# Tuning a minibinder against a bacterial response regulator

The target came from a bacterial two-component transcriptional regulator of the winged helix family.

Target sequence: MGEKRSPRVLVIEDDIELCKVLRTLLEQSGFRVDVAYDGETGLALLRKNHPAVAMIDIVLPRLNGLEIIAEIIRMVPEERPKILVLTGVASDSGITDQQWCEKLNVDAYISKPADPKHIVEVVNQLLA

Starting sequence of the 88-residue minibinder: SSLRELIERLARRYIRERGGRFGRRPPPYYRVIIVLVLARLRQSEEMSEEDIEEELAWLFDFLDKILREIRRRRRRRGRRYEEYEEEE

The target's site combined helix residues, including Leu66, Ala70, Ile73, Trp100 and Lys103, with loop residues such as Ile58, Val59 and Val89. The binder faced it mainly through its second and third helices. All structures here were modeled, and all binding outcomes were predicted from them rather than measured.

Each step made substitutions in the parent sequence, meaning the best binder so far, and only improvements were carried forward.

## Step 1

Valine 32 to leucine in helix 2, with glutamate 69 to arginine in helix 3, lowered predicted affinity. Leu32 lost valine's contact with target Glu67, while Arg69 left target Val59 for Val89 and a salt bridge with Asp92. The binder shifted, and the new charge pair apparently did not repay the disturbed packing.

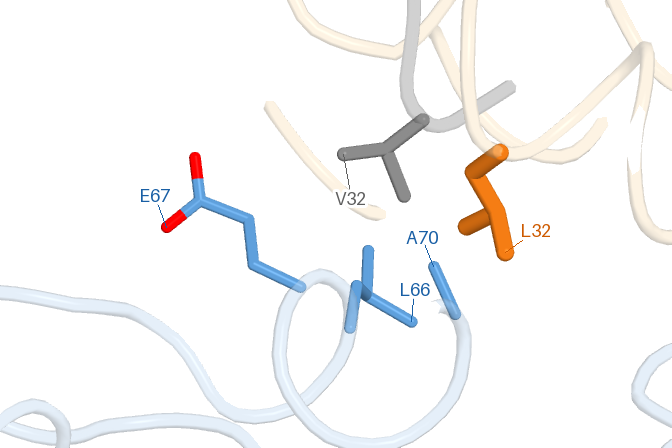
Valine 32 (gray, old) to leucine (orange, new), with target Leu66, Glu67 and Ala70 in blue. Only one of the repeated predictions is pictured each time, with dashes for its possible hydrogen bonds; the discussion ignores those that don't recur across predictions.

## Step 2

Computed binding held steady with isoleucine 70 to alanine in helix 3 and tyrosine 81 to valine in the tail loop. Ala70 only grazed target Val59, where isoleucine had packed, suggesting that this contact was dispensable. Neither residue at binder position 81 engaged the target consistently.

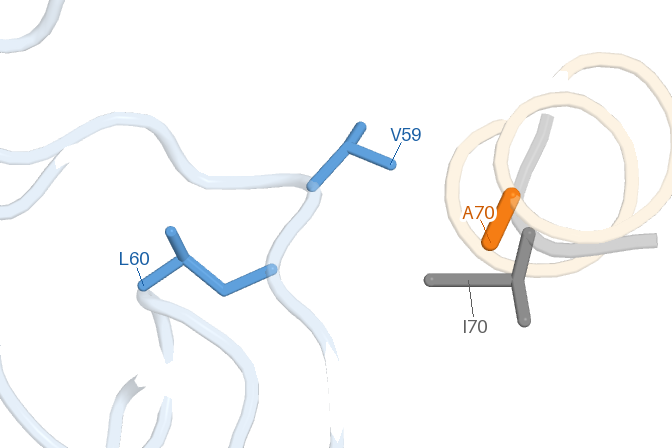
Isoleucine 70 to alanine, beside target Val59 and Leu60.

## Step 3

The calculation disfavored arginine 40 to valine with glutamine 43 to arginine, both in helix 2. Val40 removed a positive charge near target Lys103, while Arg43 traded a hydrogen bond with target Asn105 for one with the Lys103 backbone. The binder also moved, which may have outweighed any relief from repulsion.

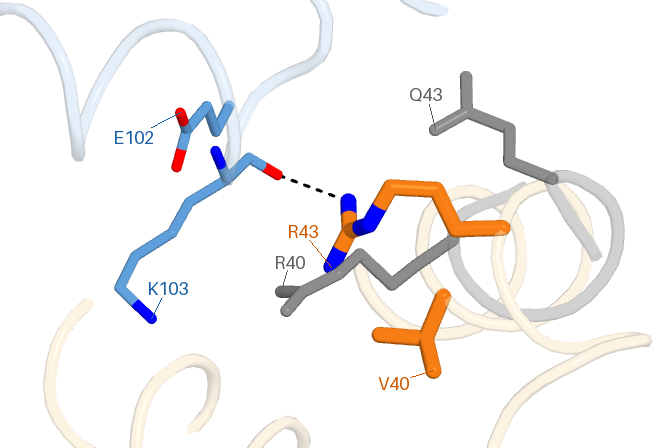
Arginine 40 to valine and glutamine 43 to arginine near target Glu102 and Lys103, with the old binder superimposed on the new pose.

## Step 4

Predicted affinity fell with glutamine 43 to leucine and, in helix 3, lysine 65 to phenylalanine. Leucine's side chain could not hydrogen-bond to target Asn105. Phe65 replaced glancing contacts with packing against target Ser93 and Ile95, but the binder shifted and its Trp58 lost target Trp100.

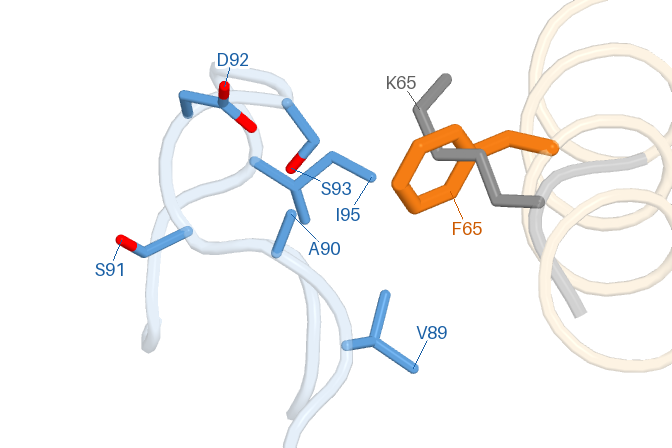
Lysine 65 to phenylalanine, with target Val89, Asp92, Ser93 and Ile95.

## Step 5

Glutamate 55 to aspartate and phenylalanine 62 to glycine, both in helix 3, sent computed binding sharply down. The binder could no longer be placed reliably. Glu55 had paired with target Lys103, and Phe62 had rested against target Leu66, Val89, Trp100 and Leu104. Glycine plausibly both emptied that space and loosened the helix.

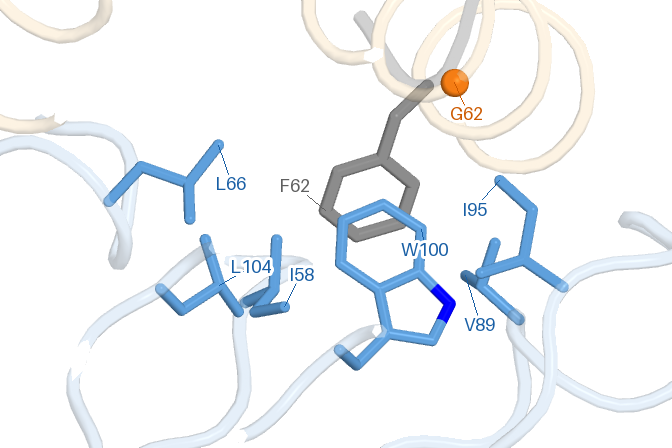
Phenylalanine 62 to glycine, among target Leu66, Val89, Trp100 and Leu104.

## Step 6

With glutamine 43 to glutamate and isoleucine 66 to glutamine, predicted affinity fell steeply, and no trustworthy pose emerged. Binder Ile66, in helix 3, had covered target Ile58 and Leu66, where burying a polar amide would probably be costly. The new charge at binder position 43, formerly bonded to target Asn105, may also have contributed.

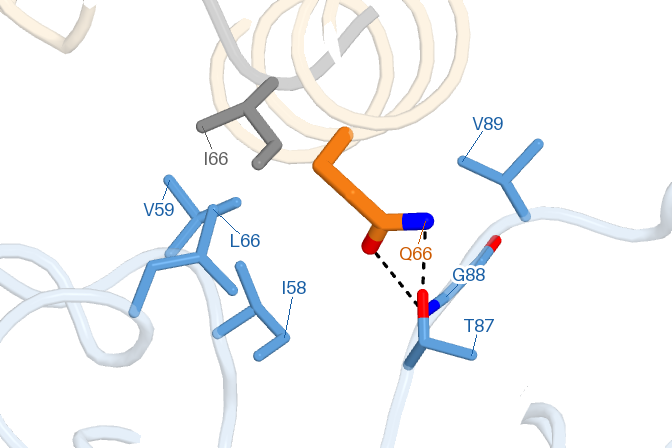
Isoleucine 66 to glutamine, facing target Ile58, Val59 and Leu66.

## Step 7

Computed binding went down with arginine 40 to methionine and, in the tail, arginine 80 to glutamate. Met40 removed the like charge beside target Lys103 but found no lasting partner, and binder position 80 had none before or after. The contacts did not explain the decline.

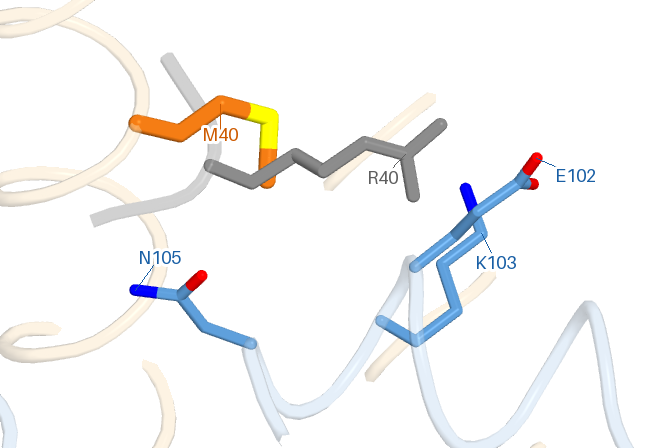
Arginine 40 to methionine, near target Glu102, Lys103 and Asn105.

## Step 8

Glutamate 69 to methionine with tyrosine 81 to histidine was disfavored by the calculation. Binder position 69 moved from target Val59 to Val89, while position 81 stayed unengaged. This echoed step 1, although neither step isolated the loss of the Val59 contact.

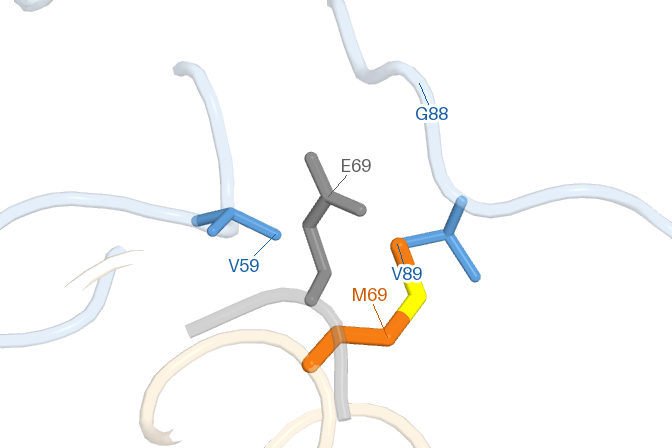
Glutamate 69 to methionine, with target Val59, Gly88 and Val89.

## Step 9

Valine 35 to tryptophan and alanine 39 to leucine caused a large fall in predicted affinity, leaving the binder's placement uncertain. The original small residues on helix 2 had fitted against target Ala70 and Ile73, respectively. Bulkier side chains probably held the facing helices apart.

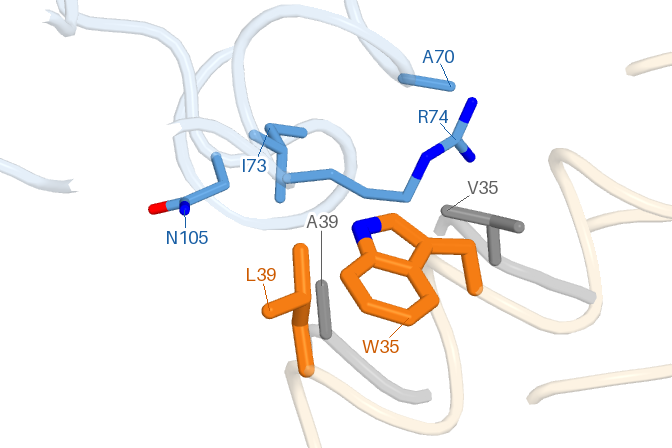
Valine 35 to tryptophan and alanine 39 to leucine, opposite target Ala70 and Ile73.

## Step 10

Phenylalanine 62 to asparagine with isoleucine 70 to threonine left computed binding about level. Asn62 gave up the ring's hydrophobic partners for target Ile95, while Thr70 kept target Val59. The binder resettled, bringing its Tyr29 onto target Leu66 and its Trp58 onto Ile95, which perhaps compensated.

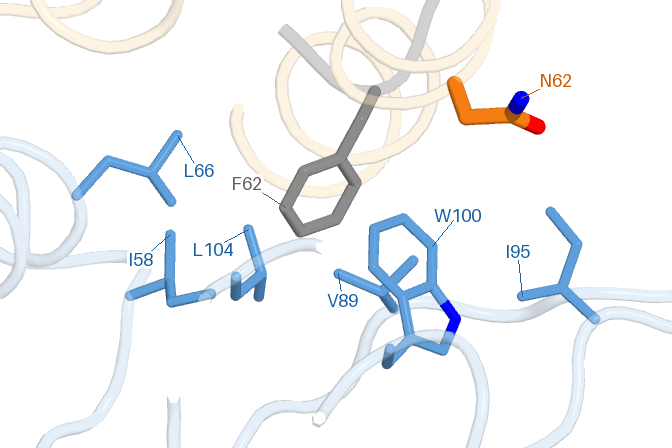
Phenylalanine 62 to asparagine, with target Leu66, Ile95 and Trp100.

## Step 11

Predicted affinity dropped after phenylalanine 62 to methionine and, in helix 3, arginine 73 to tryptophan. Met62 retained target Trp100 and Leu104 but lost Leu66 and Val89. Trp73 kept target Val59 and added Pro61. The cost could have come from thinner packing or from removing arginine's charge.

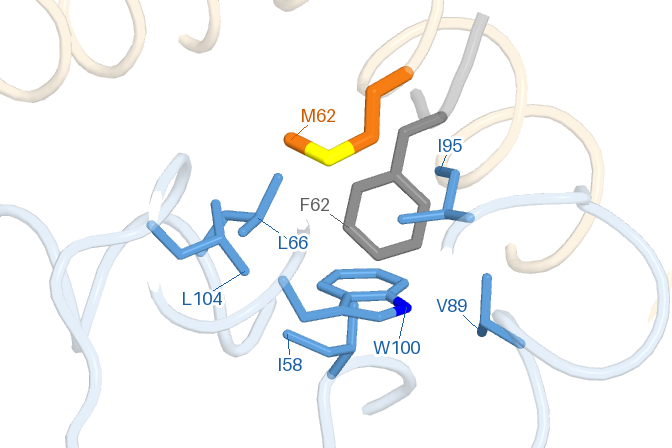
Phenylalanine 62 to methionine, among target Leu66, Val89, Trp100 and Leu104.

## Step 12

Leucine 36 to tyrosine in helix 2, with arginine 77 to methionine in helix 3, reduced computed binding. Tyr36 pressed against target Leu66, Ile69, Ile73 and Leu104, which leucine had only skimmed, while binder position 77 still just brushed target Asp14. The added contact may have brought crowding or buried an unpaired hydroxyl.

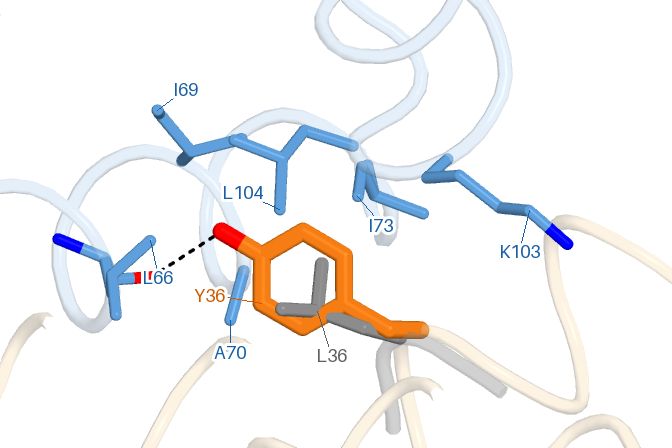
Leucine 36 to tyrosine, against target Leu66, Ile69, Ile73 and Leu104.

## Step 13

Leucine 59 to phenylalanine and isoleucine 66 to valine, both in helix 3, raised predicted affinity. Leu59 had hardly reached target Leu104, whereas Phe59 lay against target Lys103, as binder Arg40 now did too. Lysine's long hydrocarbon stem can support an aromatic ring. Val66 stayed on target Ile58 and exchanged Leu66 for Val89. Both substitutions entered the parent sequence.

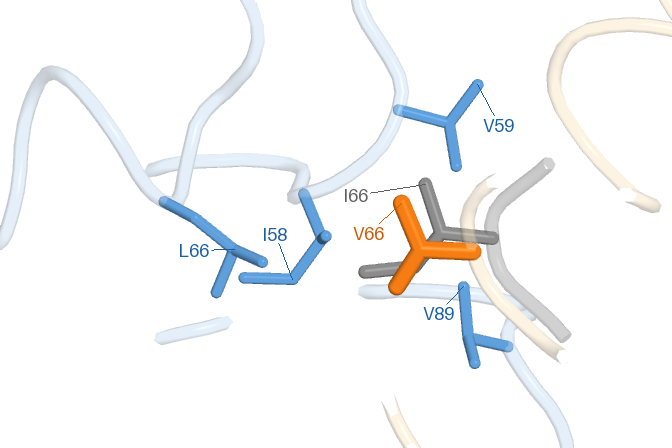
Isoleucine 66 to valine, with target Ile58, Leu66 and Val89.

## Step 14

The calculation was largely indifferent to phenylalanine 62 to tyrosine with arginine 80 to lysine. Tyr62 kept most of the ring's packing and hydrogen-bonded to target Thr87 and the Val89 backbone. Lys80 lost the contact with target Pro61 that arginine made in the new parent sequence, so gains and losses may have canceled.

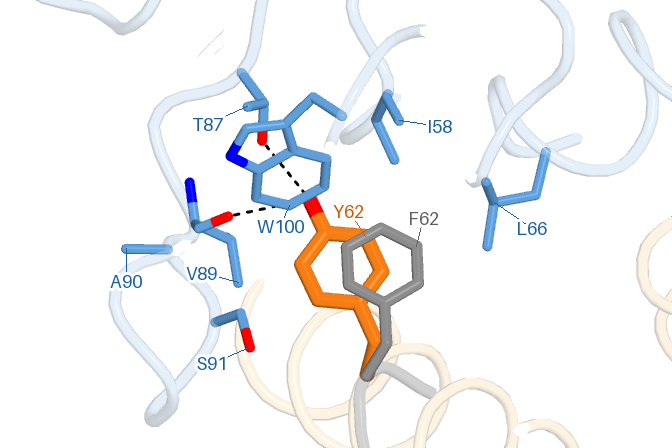
Phenylalanine 62 to tyrosine, near target Thr87, Val89 and Trp100.

## Step 15

Predicted affinity scarcely moved with glutamate 55 to aspartate and phenylalanine 59 to leucine. Asp55 preserved the salt bridge with target Lys103, while Leu59 touched that lysine only lightly. This hinted that Val66 mattered in step 13 and that glycine did the damage in step 5, though neither was tested alone.

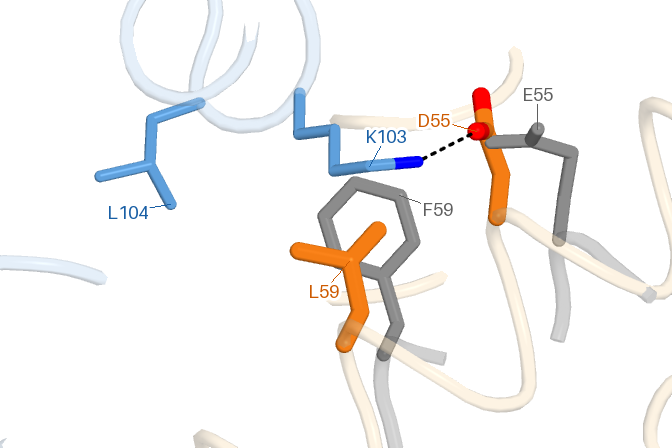
Glutamate 55 to aspartate and phenylalanine 59 to leucine, beside target Lys103 and Leu104.

## Step 16

Lysine 65 to glutamine with glutamate 69 to isoleucine brought computed binding down. Gln65 settled onto target Val89, and Ile69 kept glutamate's contacts with target Val59 and Val89, but the binder's tail lost packing against Val59 and Pro61. Removing lysine's charge near target Asp92 may also have hurt.

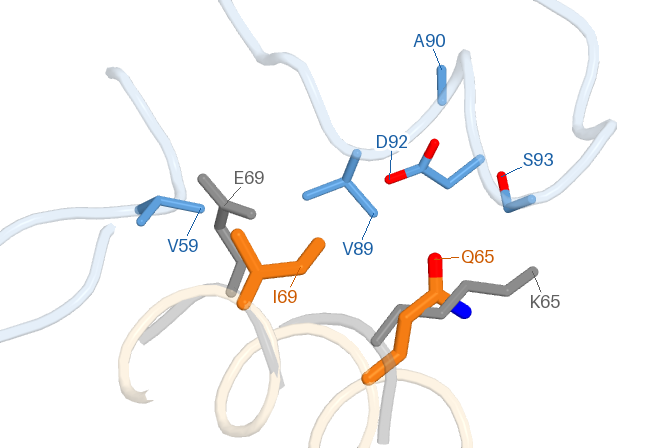
Lysine 65 to glutamine and glutamate 69 to isoleucine, with target Val59, Val89 and Asp92.

## Step 17

Arginine 80 to proline and tyrosine 81 to aspartate made little difference to predicted affinity. These tail positions gave up a hydrogen bond to target Asp14 and packing along Val59, Leu60 and Pro61, suggesting that those contacts contributed little.

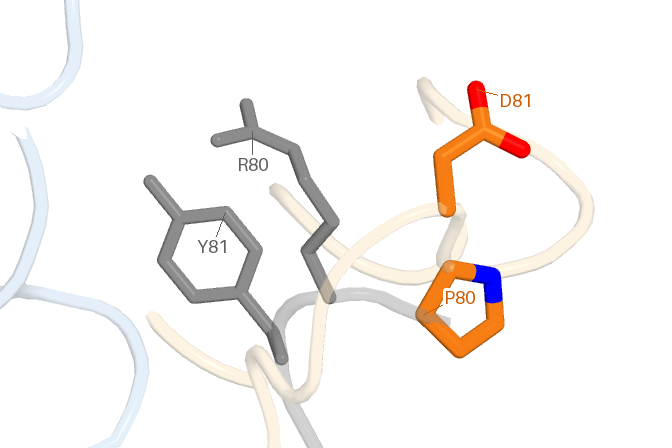
Arginine 80 to proline and tyrosine 81 to aspartate, with the old binder superimposed on the new pose.

## Step 18

With arginine 40 to tyrosine and phenylalanine 59 to tyrosine, computed binding went up. Tyr40 surrendered arginine's hydrogen bond to the target Glu102 backbone but packed against Glu102 and Lys103 without a repelling charge. Tyr59 stayed on target Lys103 and added a hydrogen bond to its backbone. Either could explain the gain, and both were kept.

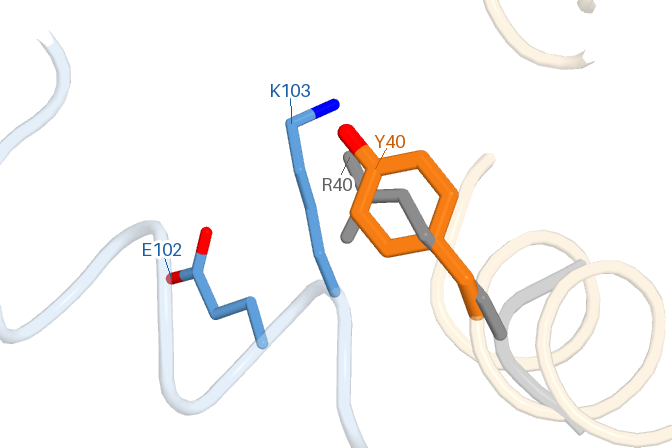
Arginine 40 to tyrosine, against target Glu102 and Lys103.

## What the predictions favored

The best design combined steps 13 and 18, carrying Tyr40, Tyr59 and Val66. Its predicted affinity was far above the starting level, and its interface was modeled with confidence.

Final sequence: SSLRELIERLARRYIRERGGRFGRRPPPYYRVIIVLVLAYLRQSEEMSEEDIEEELAWYFDFLDKVLREIRRRRRRRGRRYEEYEEEE

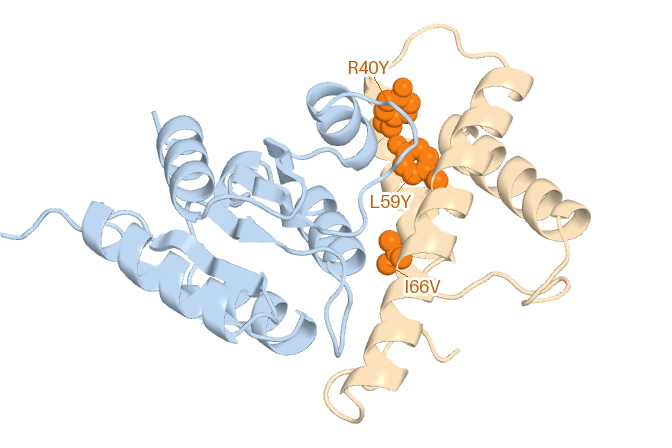
The final complex, with the target pale blue, the binder pale orange and the substituted side chains as orange spheres.

The predictions favored surrounding target Lys103 with tyrosines at binder positions 40 and 59 and an acidic residue at 55. They also favored a compact hydrophobic residue at binder position 66, against target Ile58. Binder Trp58 and Phe62 covered the patch around target Trp100, with tyrosine a comparable option at 62, while binder Tyr29 and Val32 met target Asn64, Leu66 and Glu67.

The calculations supported keeping binder positions 35 and 39 small and retaining Gln43, Lys65, Glu69 and Arg73, whereas position 70 and the tail seemed more tolerant. Because substitutions always came in pairs, the warnings remained inferences: avoid bulk at binder positions 35, 36 and 39, glycine at 62 and a polar side chain at 66.